# Mutating a minibinder against a Flavobacterium DUF4468 protein

The target is a DUF4468 domain-containing protein from Flavobacterium sp. 38-13, possibly just one domain of it. The site spans strands, loops and helices, mixing aromatic and methionine side chains with a few charged ones.

Target sequence: MKNYYSLAFLFIFFNMNSQIDSLKMNVDGFPKIENQLSGVSKSEIHDRVKSWINRTFREPANVLKAEEKGSYIRIAATSSFTFKYMGNTTYDYDYNVEIDINDESWSYRIFDVSMYRQRIPEYFYDSKGRMRTGKMYLKIRESFLNDVNRIYFSLNEFINK

Starting binder, 63 residues: MREEIERAFNRLLNKLLRKAREKGDPEAIFLAHLLKKKREKWLRGEISDEDFEKVMRALRAEI

Folding the sequences together gives this model.
């Protein structure tokens, strides 16, 4: 039995067991995702989301756009990702997140996502709702989705400490 | 040489912006922004004249 089960394998295995699926994009954007969290009140979930905002964003007060105590949070922020196409290129995007909070559950919806004045998903899907398949589209899409999910998984880590 | 590269950049950028406007093609918008980002690296000396010309040739072949 070899020890090729390094920190990388443990990390992969741990993430697979964290019980959430990745966010997936379709022609209408990102569907809202619902998560259960046994034994945690809405007040505590709300505090954990606030902690995530304070620890994750450089200017938390500017990111937080709406709050209903113990039940709702909305943020608006900018993120970036790097993709390899003729060398490394970094794109920026703006996004909003809505989080609805209940006792023992929370939901996450990323929306109003835009890159360079193009609304997502309109960049990745044509007017007939078909995914664009050009090589550049696929590279950008992959890196963009990885970054969108990095943000979402980061929140999940804070909520599930 | 740099003046020629700048003129080539401006021609390609204008072609991409026209394609974006006329066709409503979001790829042309992102290619224009990719081209602008590569030019900024070129101006900072992070990529060579030759490498920037290579980028422009590859982008021209994409359209």
């Amino acid at each position: 039995m070899k020890n090729y089960y390094s920190l990388a394998f443990l990390f992969i295995f741990f993430n697979m067991n964290s019980q959430i699926d990745s966010l997936k994009m379709n022609v209408d954007g990102f569907p809202k995702i619902e998560n259960q969290l046994s034994g945690v009140s809405k007040s505590e979930i709300h505090d954990r989301v606030k902690s995530w905002i304070n620890r994750t964003f450089r200017e938390p007060a500017n990111v937080l756009k709406a709050e209903e105590k113990g039940s709702y949070i909305r943020i608006a922020a900018t993120s970036s990702f790097t993709f390899k196409y003729m060398g490394n290129t970094t794109y920026d995007y703006d996004y909003n997140v809505e989080i609805d909070i209940n006792d023992e559950s929370w939901s996450y919806r990323i929306f109003d996502v835009s890159m360079y004045r193009q609304r997502i998903p309109e960049y990745f899907y044509d007017s007939k709702g078909r995914m664009r398949t050009g090589k550049m589209y696929l590279k950008i899409r992959e890196s963009f989705l990885n970054d969108v999910n990095r943000i979402y998984f980061s929140l999940n880590e804070f909520i599930n400490k | 040489m740099r003046e020629e590269i700048e003129r080539a950049f401006n021609r390609l950028l204008n072609k991409l912006l026209r394609k974006a406007r006329e066709k409503g093609d979001p790829e042309a918008i992102f290619l224009a922004h990719l081209l602008k980002k590569k030019r900024e690296k070129w101006l900072r000396g992070e990529i060579s004249d030759e490498d920037f010309e290579k980028v422009m040739r590859a982008l021209r072949a994409e359209i």

All structures and outcomes here come from computation, with no affinity measured. Each variant is compared with its parent, the best design so far. Mutations are always in the binder, and target residues are marked as such.

## L34Y/K38F/A58F

Aromatics replace L34 and K38 on helix 2 and A58 on helix 3. The starting binder has no reliable pose, so its contacts are unknown. On a quick pass, the trio seems to hurt predicted binding, and the placement stays uncertain.

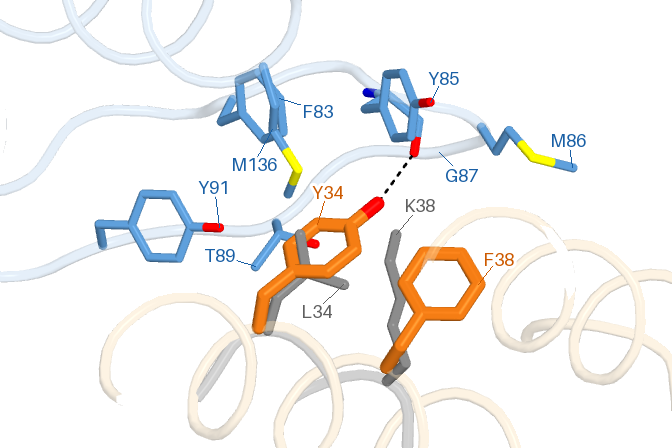
L34Y/K38F near target F83, Y85, M86 and Y91, with old side chains gray, new ones orange and target residues blue. In every panel, a dashed line is a polar contact in that particular model; some don't hold up in repeat predictions, and the text doesn't count them.

## L31E/E62L

Helix 2 gains an acid and helix 3 loses one. In this variant, predicted recognition of the target is poorer. There are no trustworthy contacts to explain why.

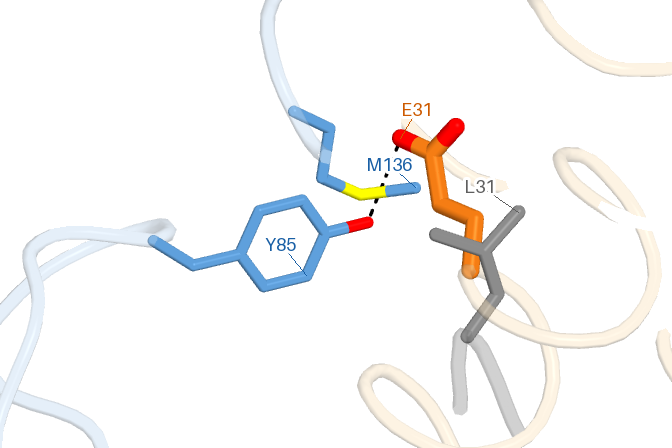
L31E near target Y85 and M136.

## F30L/H33Q/L34I/A58P

Three helix 2 mutations accompany a proline in helix 3. Modelled binding afterward is weaker, again without a settled pose. Proline may disrupt the helix, but its effect is not isolated.

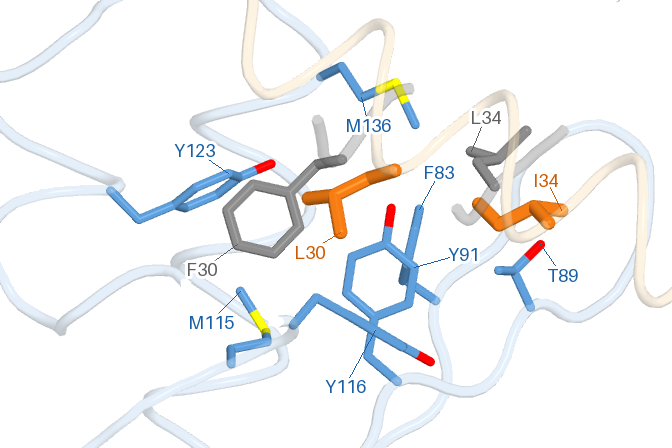
F30L/L34I near target F83, Y91, Y116 and Y123.

## P26E/E27Y/F30M/K38Y

These mutations redistribute charges and rings along helix 2. The expected affinity roughly equals the parent's. The pose remains unresolved, and the starting design is kept.

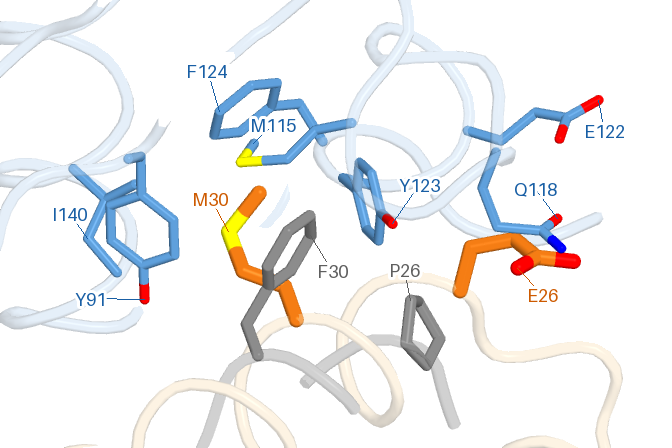
F30M/P26E near target Q118, E122, Y123 and F124.

## I29F/H33M/L34W

Helix 2 receives two large aromatics and a methionine. Per the prediction, they appear to compromise binding. Added hydrophobic bulk again fails to define a pose.

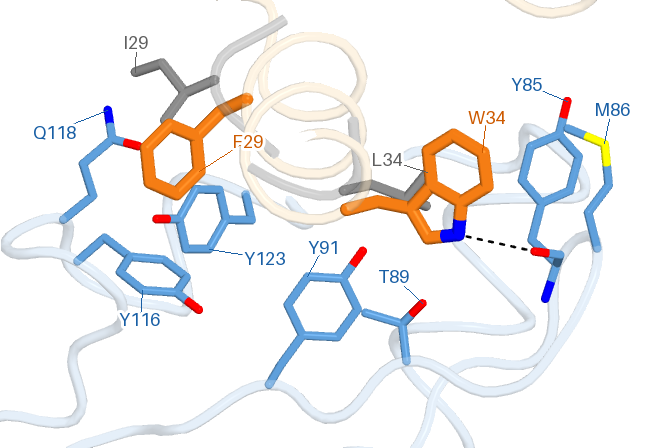
L34W/I29F near target Y85, Y91, Y116 and Q118.

## L31T/K37V

Smaller, beta-branched residues replace a leucine and a lysine on helix 2. At first look, the pair seems to help predicted binding, and it becomes the parent.

A credible pose emerges, with V37 against target T89 and Y91 and T31 grazing target M136. Valine may suit that strand surface better than a charged lysine, though either mutation could be responsible.

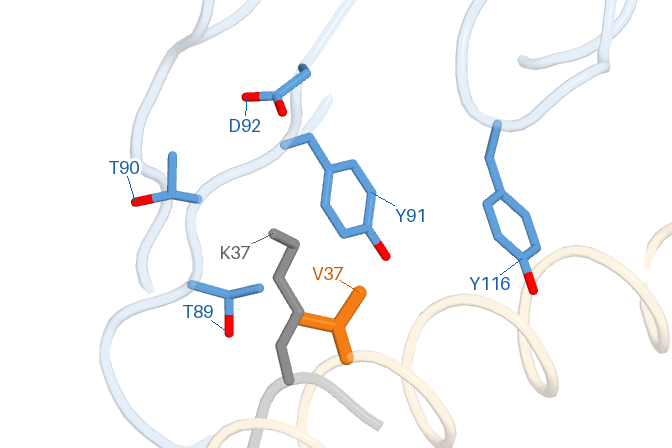
K37V near target T89, Y91 and Y116.

## A28L/K54E

Neither A28 on helix 2 nor K54 on helix 3 touches the target consistently. Computed recognition is better in this variant, and both mutations carry forward.

L28 makes no lasting contact, but E54 forms a salt bridge with target K84, so the charge reversal plausibly helps. The pose also shifts: binder E27 leaves target R132 to hydrogen-bond with the backbone of target K135 and M136.

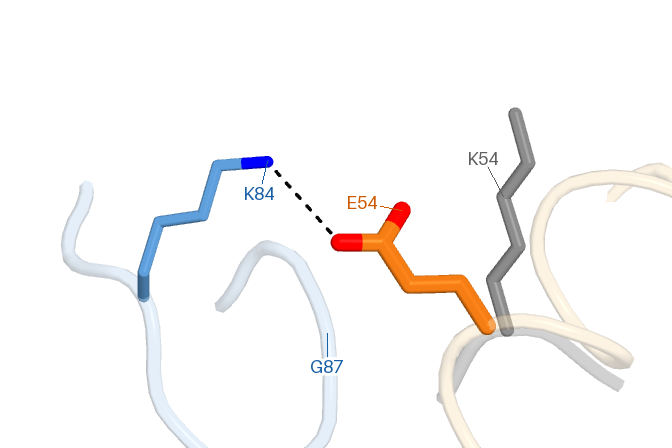
K54E near target K84 and G87, with the old binder overlaid on the new pose.

## F30L

F30 on helix 2 rests against target Y91, Y116 and M136. Predicted binding after F30L is far weaker, and the pose becomes unreliable. This parent's arrangement probably depends on the ring's broad contact with the tyrosines.

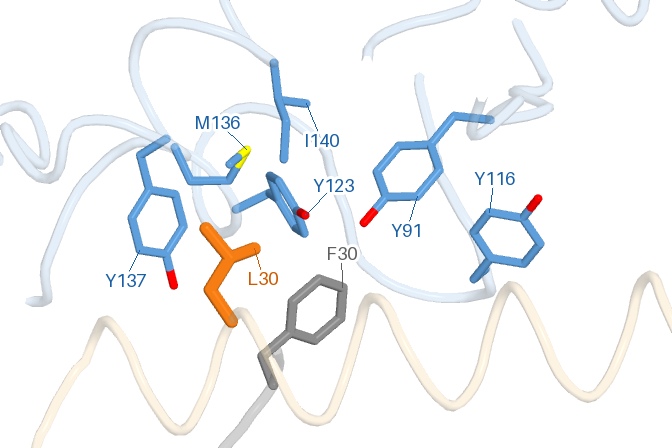
F30L near target Y91, Y116 and M136.

## P26K

P26, at the start of helix 2, has no consistent target partner. The modelled affinity with lysine trails the parent's by a wide margin, and no clear pose remains. Lost contacts cannot explain this; perhaps proline shapes the helix start in a way this parent needs.

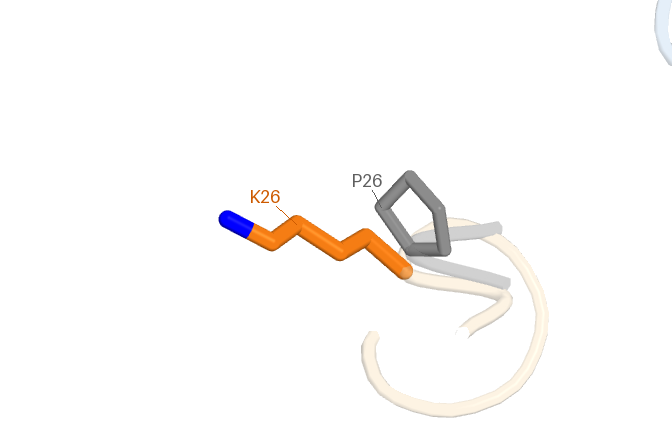
P26K overlaid on the parent's pose, with no target residue close enough to draw.

## E27D/E54Q/E62W

Binder E27 hydrogen-bonds to the backbone of target K135 and M136, while E54 and E62 pair with target K84 and K135, respectively. By the calculation, replacing all three appears to compromise binding severely.

The binder can no longer be placed reliably. Shortening one acid and removing two charges may undo several polar anchors together.

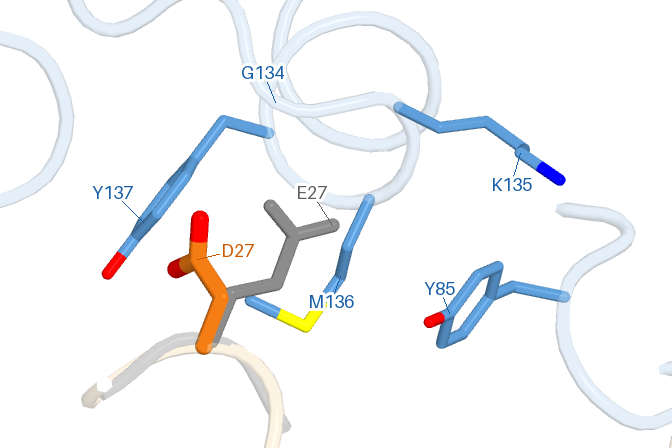
E27D overlaid on the parent's pose, near target G134, K135 and M136.

## R11E/L13H/K36R

R11 and L13 on helix 1 and K36 on helix 2 make no regular target contact. A quick pass suggests the set badly hurts predicted binding. The pose becomes uncertain, for reasons the contacts do not reveal.

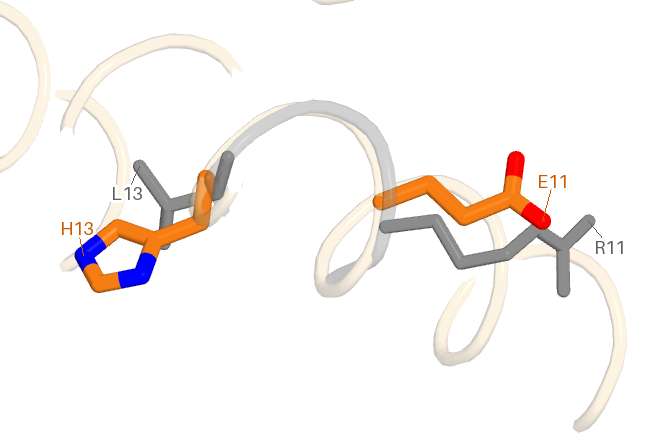
R11E/L13H overlaid on the parent's pose, with no target residue close enough to draw.

## E27G/F30L/K41R

On helix 2, E27 holds the target backbone, F30 meets target Y91, Y116 and M136, and K41 has no steady partner. Predicted recognition is poorer in this variant.

The binder docks differently, with L30 against target M115, Y116 and Y123, G27 making only glancing contacts, and R41 bonding to the backbone of target N88. These gains apparently do not repay the loss of the old anchors.

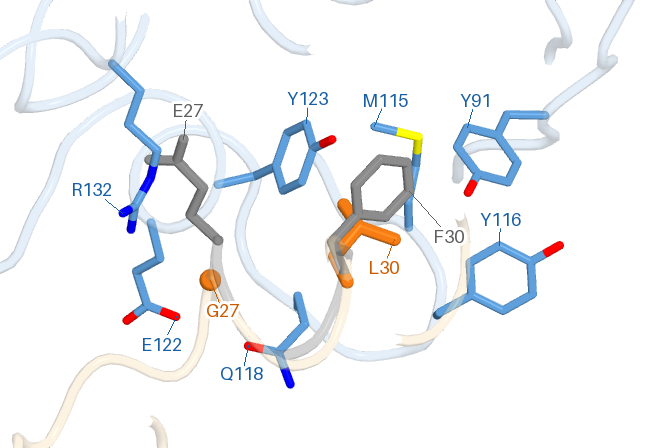
F30L/E27G near target M115, Y116 and Y123, with the old binder overlaid on the new pose.

## T31L/H33M/A58W/L59I

Binder T31 and H33 hydrogen-bond to target Y85 and Y116, respectively. On helix 3, A58 rests on target M86 and L59 skims it. Computed binding after these mutations is much weaker, with no dependable pose.

Leucine and methionine cannot reproduce those hydrogen bonds, and tryptophan may crowd target M86, but these possible causes cannot be separated.

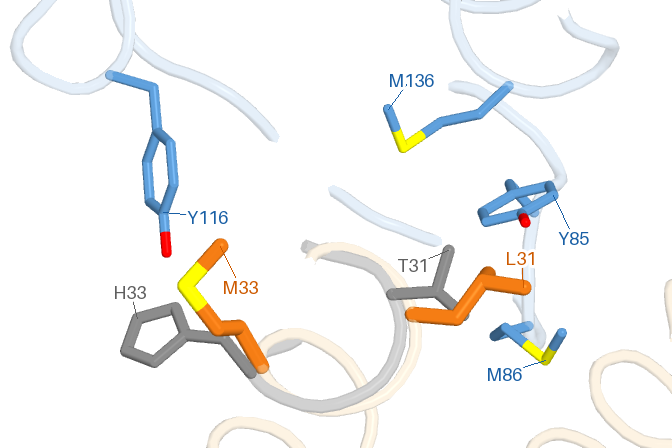
H33M/T31L overlaid on the parent's pose, near target Y85, M86 and Y116.

## E27G/F30L/L34F

E27G/F30L returns, now with a mutation at L34, which lies against target Y85. The expected affinity exceeds the parent's, so all three are kept.

In a shifted pose, L30 meets target M115, Y116 and Y123, and the F34 backbone hydrogen-bonds to target Y91. Binder D25 gains a salt bridge to target R132, T31 switches its hydrogen bond from target Y85 to Y137, and E54 settles on target M86.

A ring at 34 may support an arrangement in which leucine fits at 30. That is tentative, because the earlier E27G/F30L variant also carries K41R.

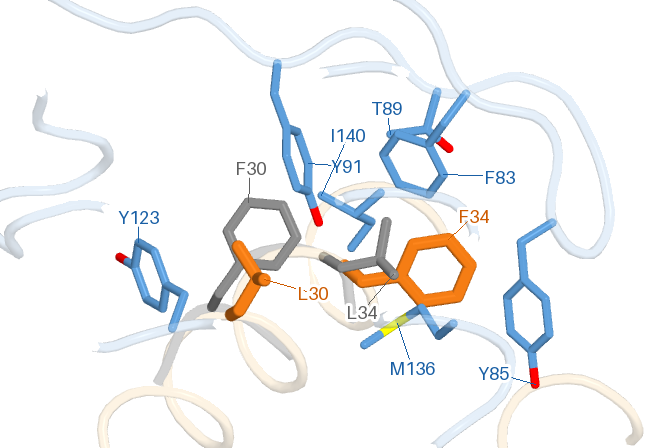
F30L/L34F near target F83, Y85, Y91 and Y123, with the old binder overlaid on the new pose.

## L13H

L13 on helix 1 has no persistent target contact. Per the model, histidine appears to boost binding greatly, and it carries forward.

H13 has no steady partner either, although binder I29 now reaches target Y116. An indirect adjustment of helix packing is possible, but the contacts hardly explain so large a gain. Its earlier loss involves different companions and a different parent.

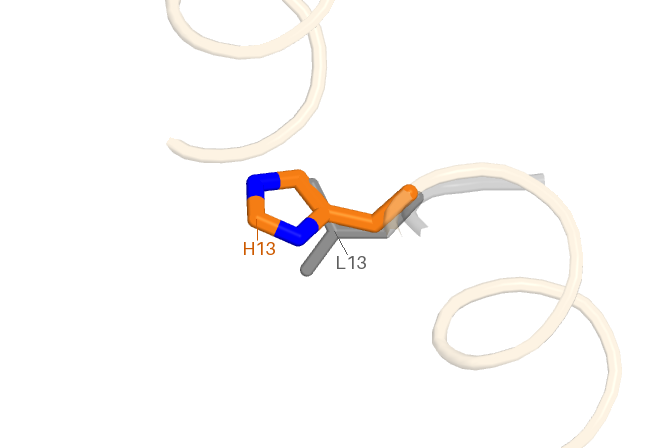
L13H, with no target residue close enough to draw.

## T31V/R39F/D51E/A58V

T31 hydrogen-bonds to target Y137 and A58 sits on target M86, while R39 and D51 lack regular partners. On first inspection, the set seems to hurt predicted binding sharply.

V31 touches target M136 and Y137 but lacks threonine's hydroxyl, a plausible cost. V58 only brushes target Y85, E51 meets target M86, and F39 finds no partner. Binder I29 and H33 also lose contacts, so the damage may be shared.

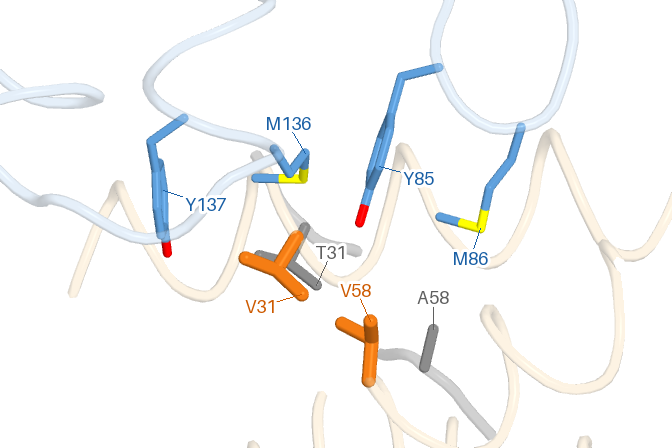
T31V/A58V near target Y85, M86, M136 and Y137.

## D25Y/G27W

Binder loop residue D25 pairs with target R132, and the G27 backbone hydrogen-bonds to target Y137. Modelled recognition is poorer in this variant.

Y25 makes no lasting contact, while W27 lies against target Y123, R132 and Y137. The added packing probably fails to make up for the lost polar interactions.

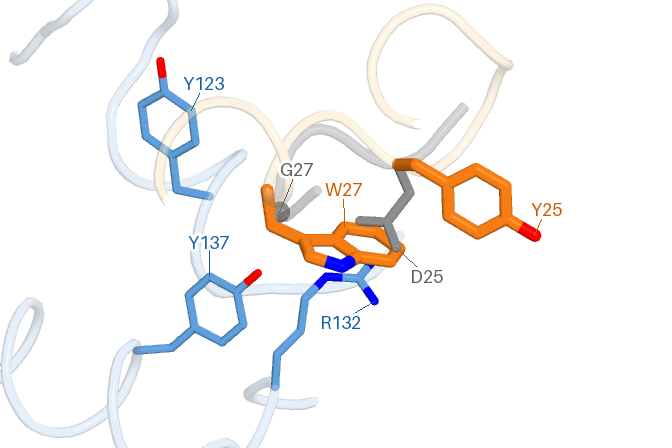
G27W/D25Y near target Y123, R132 and Y137.

## P26K/I29L/V37H/K41R

Along helix 2, P26 touches target E122, I29 meets target Y116, V37 grazes target T89 and Y91, and K41 bonds to the backbone of target N88. Predicted binding after these mutations is stronger, and all four are kept.

K26 lies against target E122, L29 moves to target Q118, H37 rests on target T89, and R41 keeps the backbone bond. Position 26 now has an acidic neighbor, which may explain why lysine is tolerated here, although no salt bridge is modelled. No single mutation can take the credit.

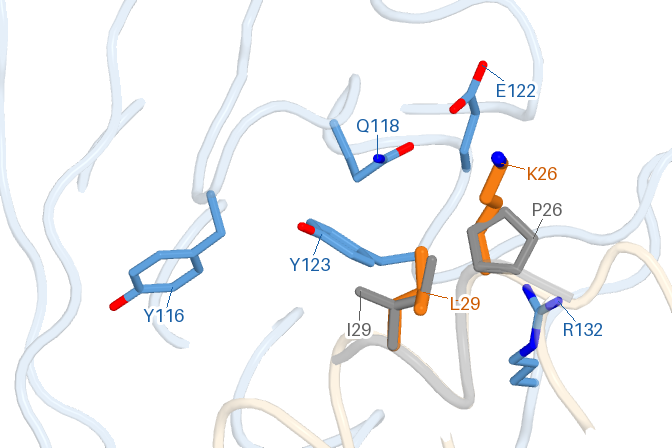
P26K/I29L near target Y116, Q118 and E122.

## The resulting design

The best design overall combines L13H/P26K/E27G/A28L/I29L/F30L/L31T/L34F/K37H/K41R/K54E. It has a confidently modelled interface and is predicted to bind far better than the start.

Final sequence: MREEIERAFNRLHNKLLRKAREKGDKGLLLTAHFLKHKRERWLRGEISDEDFEEVMRALRAEI

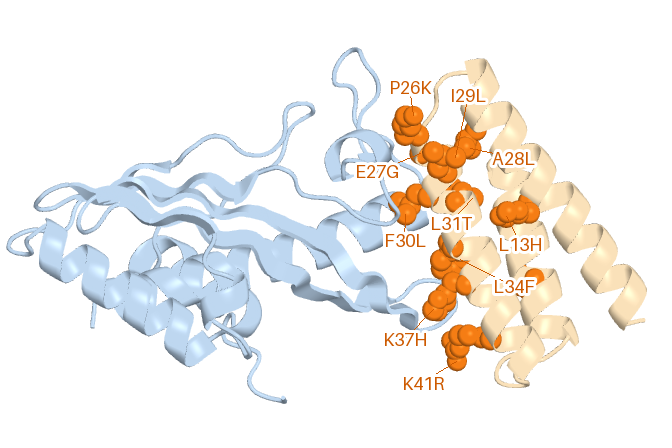
The final complex, with the target pale blue, the binder pale orange and side chains that differ from the start as orange spheres.

## What this target wants

The predictions favor an interface carried by helix 2, with a hydrophobic center. Binder L30 fits against target Y123, F124, Y137 and I140, and aromatic F34 against target F83, Y85 and M136. Leucine at 30 is favored only alongside G27 and F34.

Around that center, they favor polar anchors: an acid at 25 for target R132, glycine at 27 and a hydroxyl at 31 for target Y137, and long basic donors at 38 and 41 for the backbone of target M86 and N88. Histidines at 33 and 37 cover target Y116 and T89, while binder E54, V55 and A58 gather around target M86. Histidine at 13 is strongly favored in this setting despite lacking direct contact.

Variants that trade polar anchors for hydrophobic groups or replace A58 are disfavored, though these mutations are only tested in groups. Avoid assuming that an outcome transfers between poses: F30L and P26K each sharply weaken predicted binding alone, yet both belong to the best design.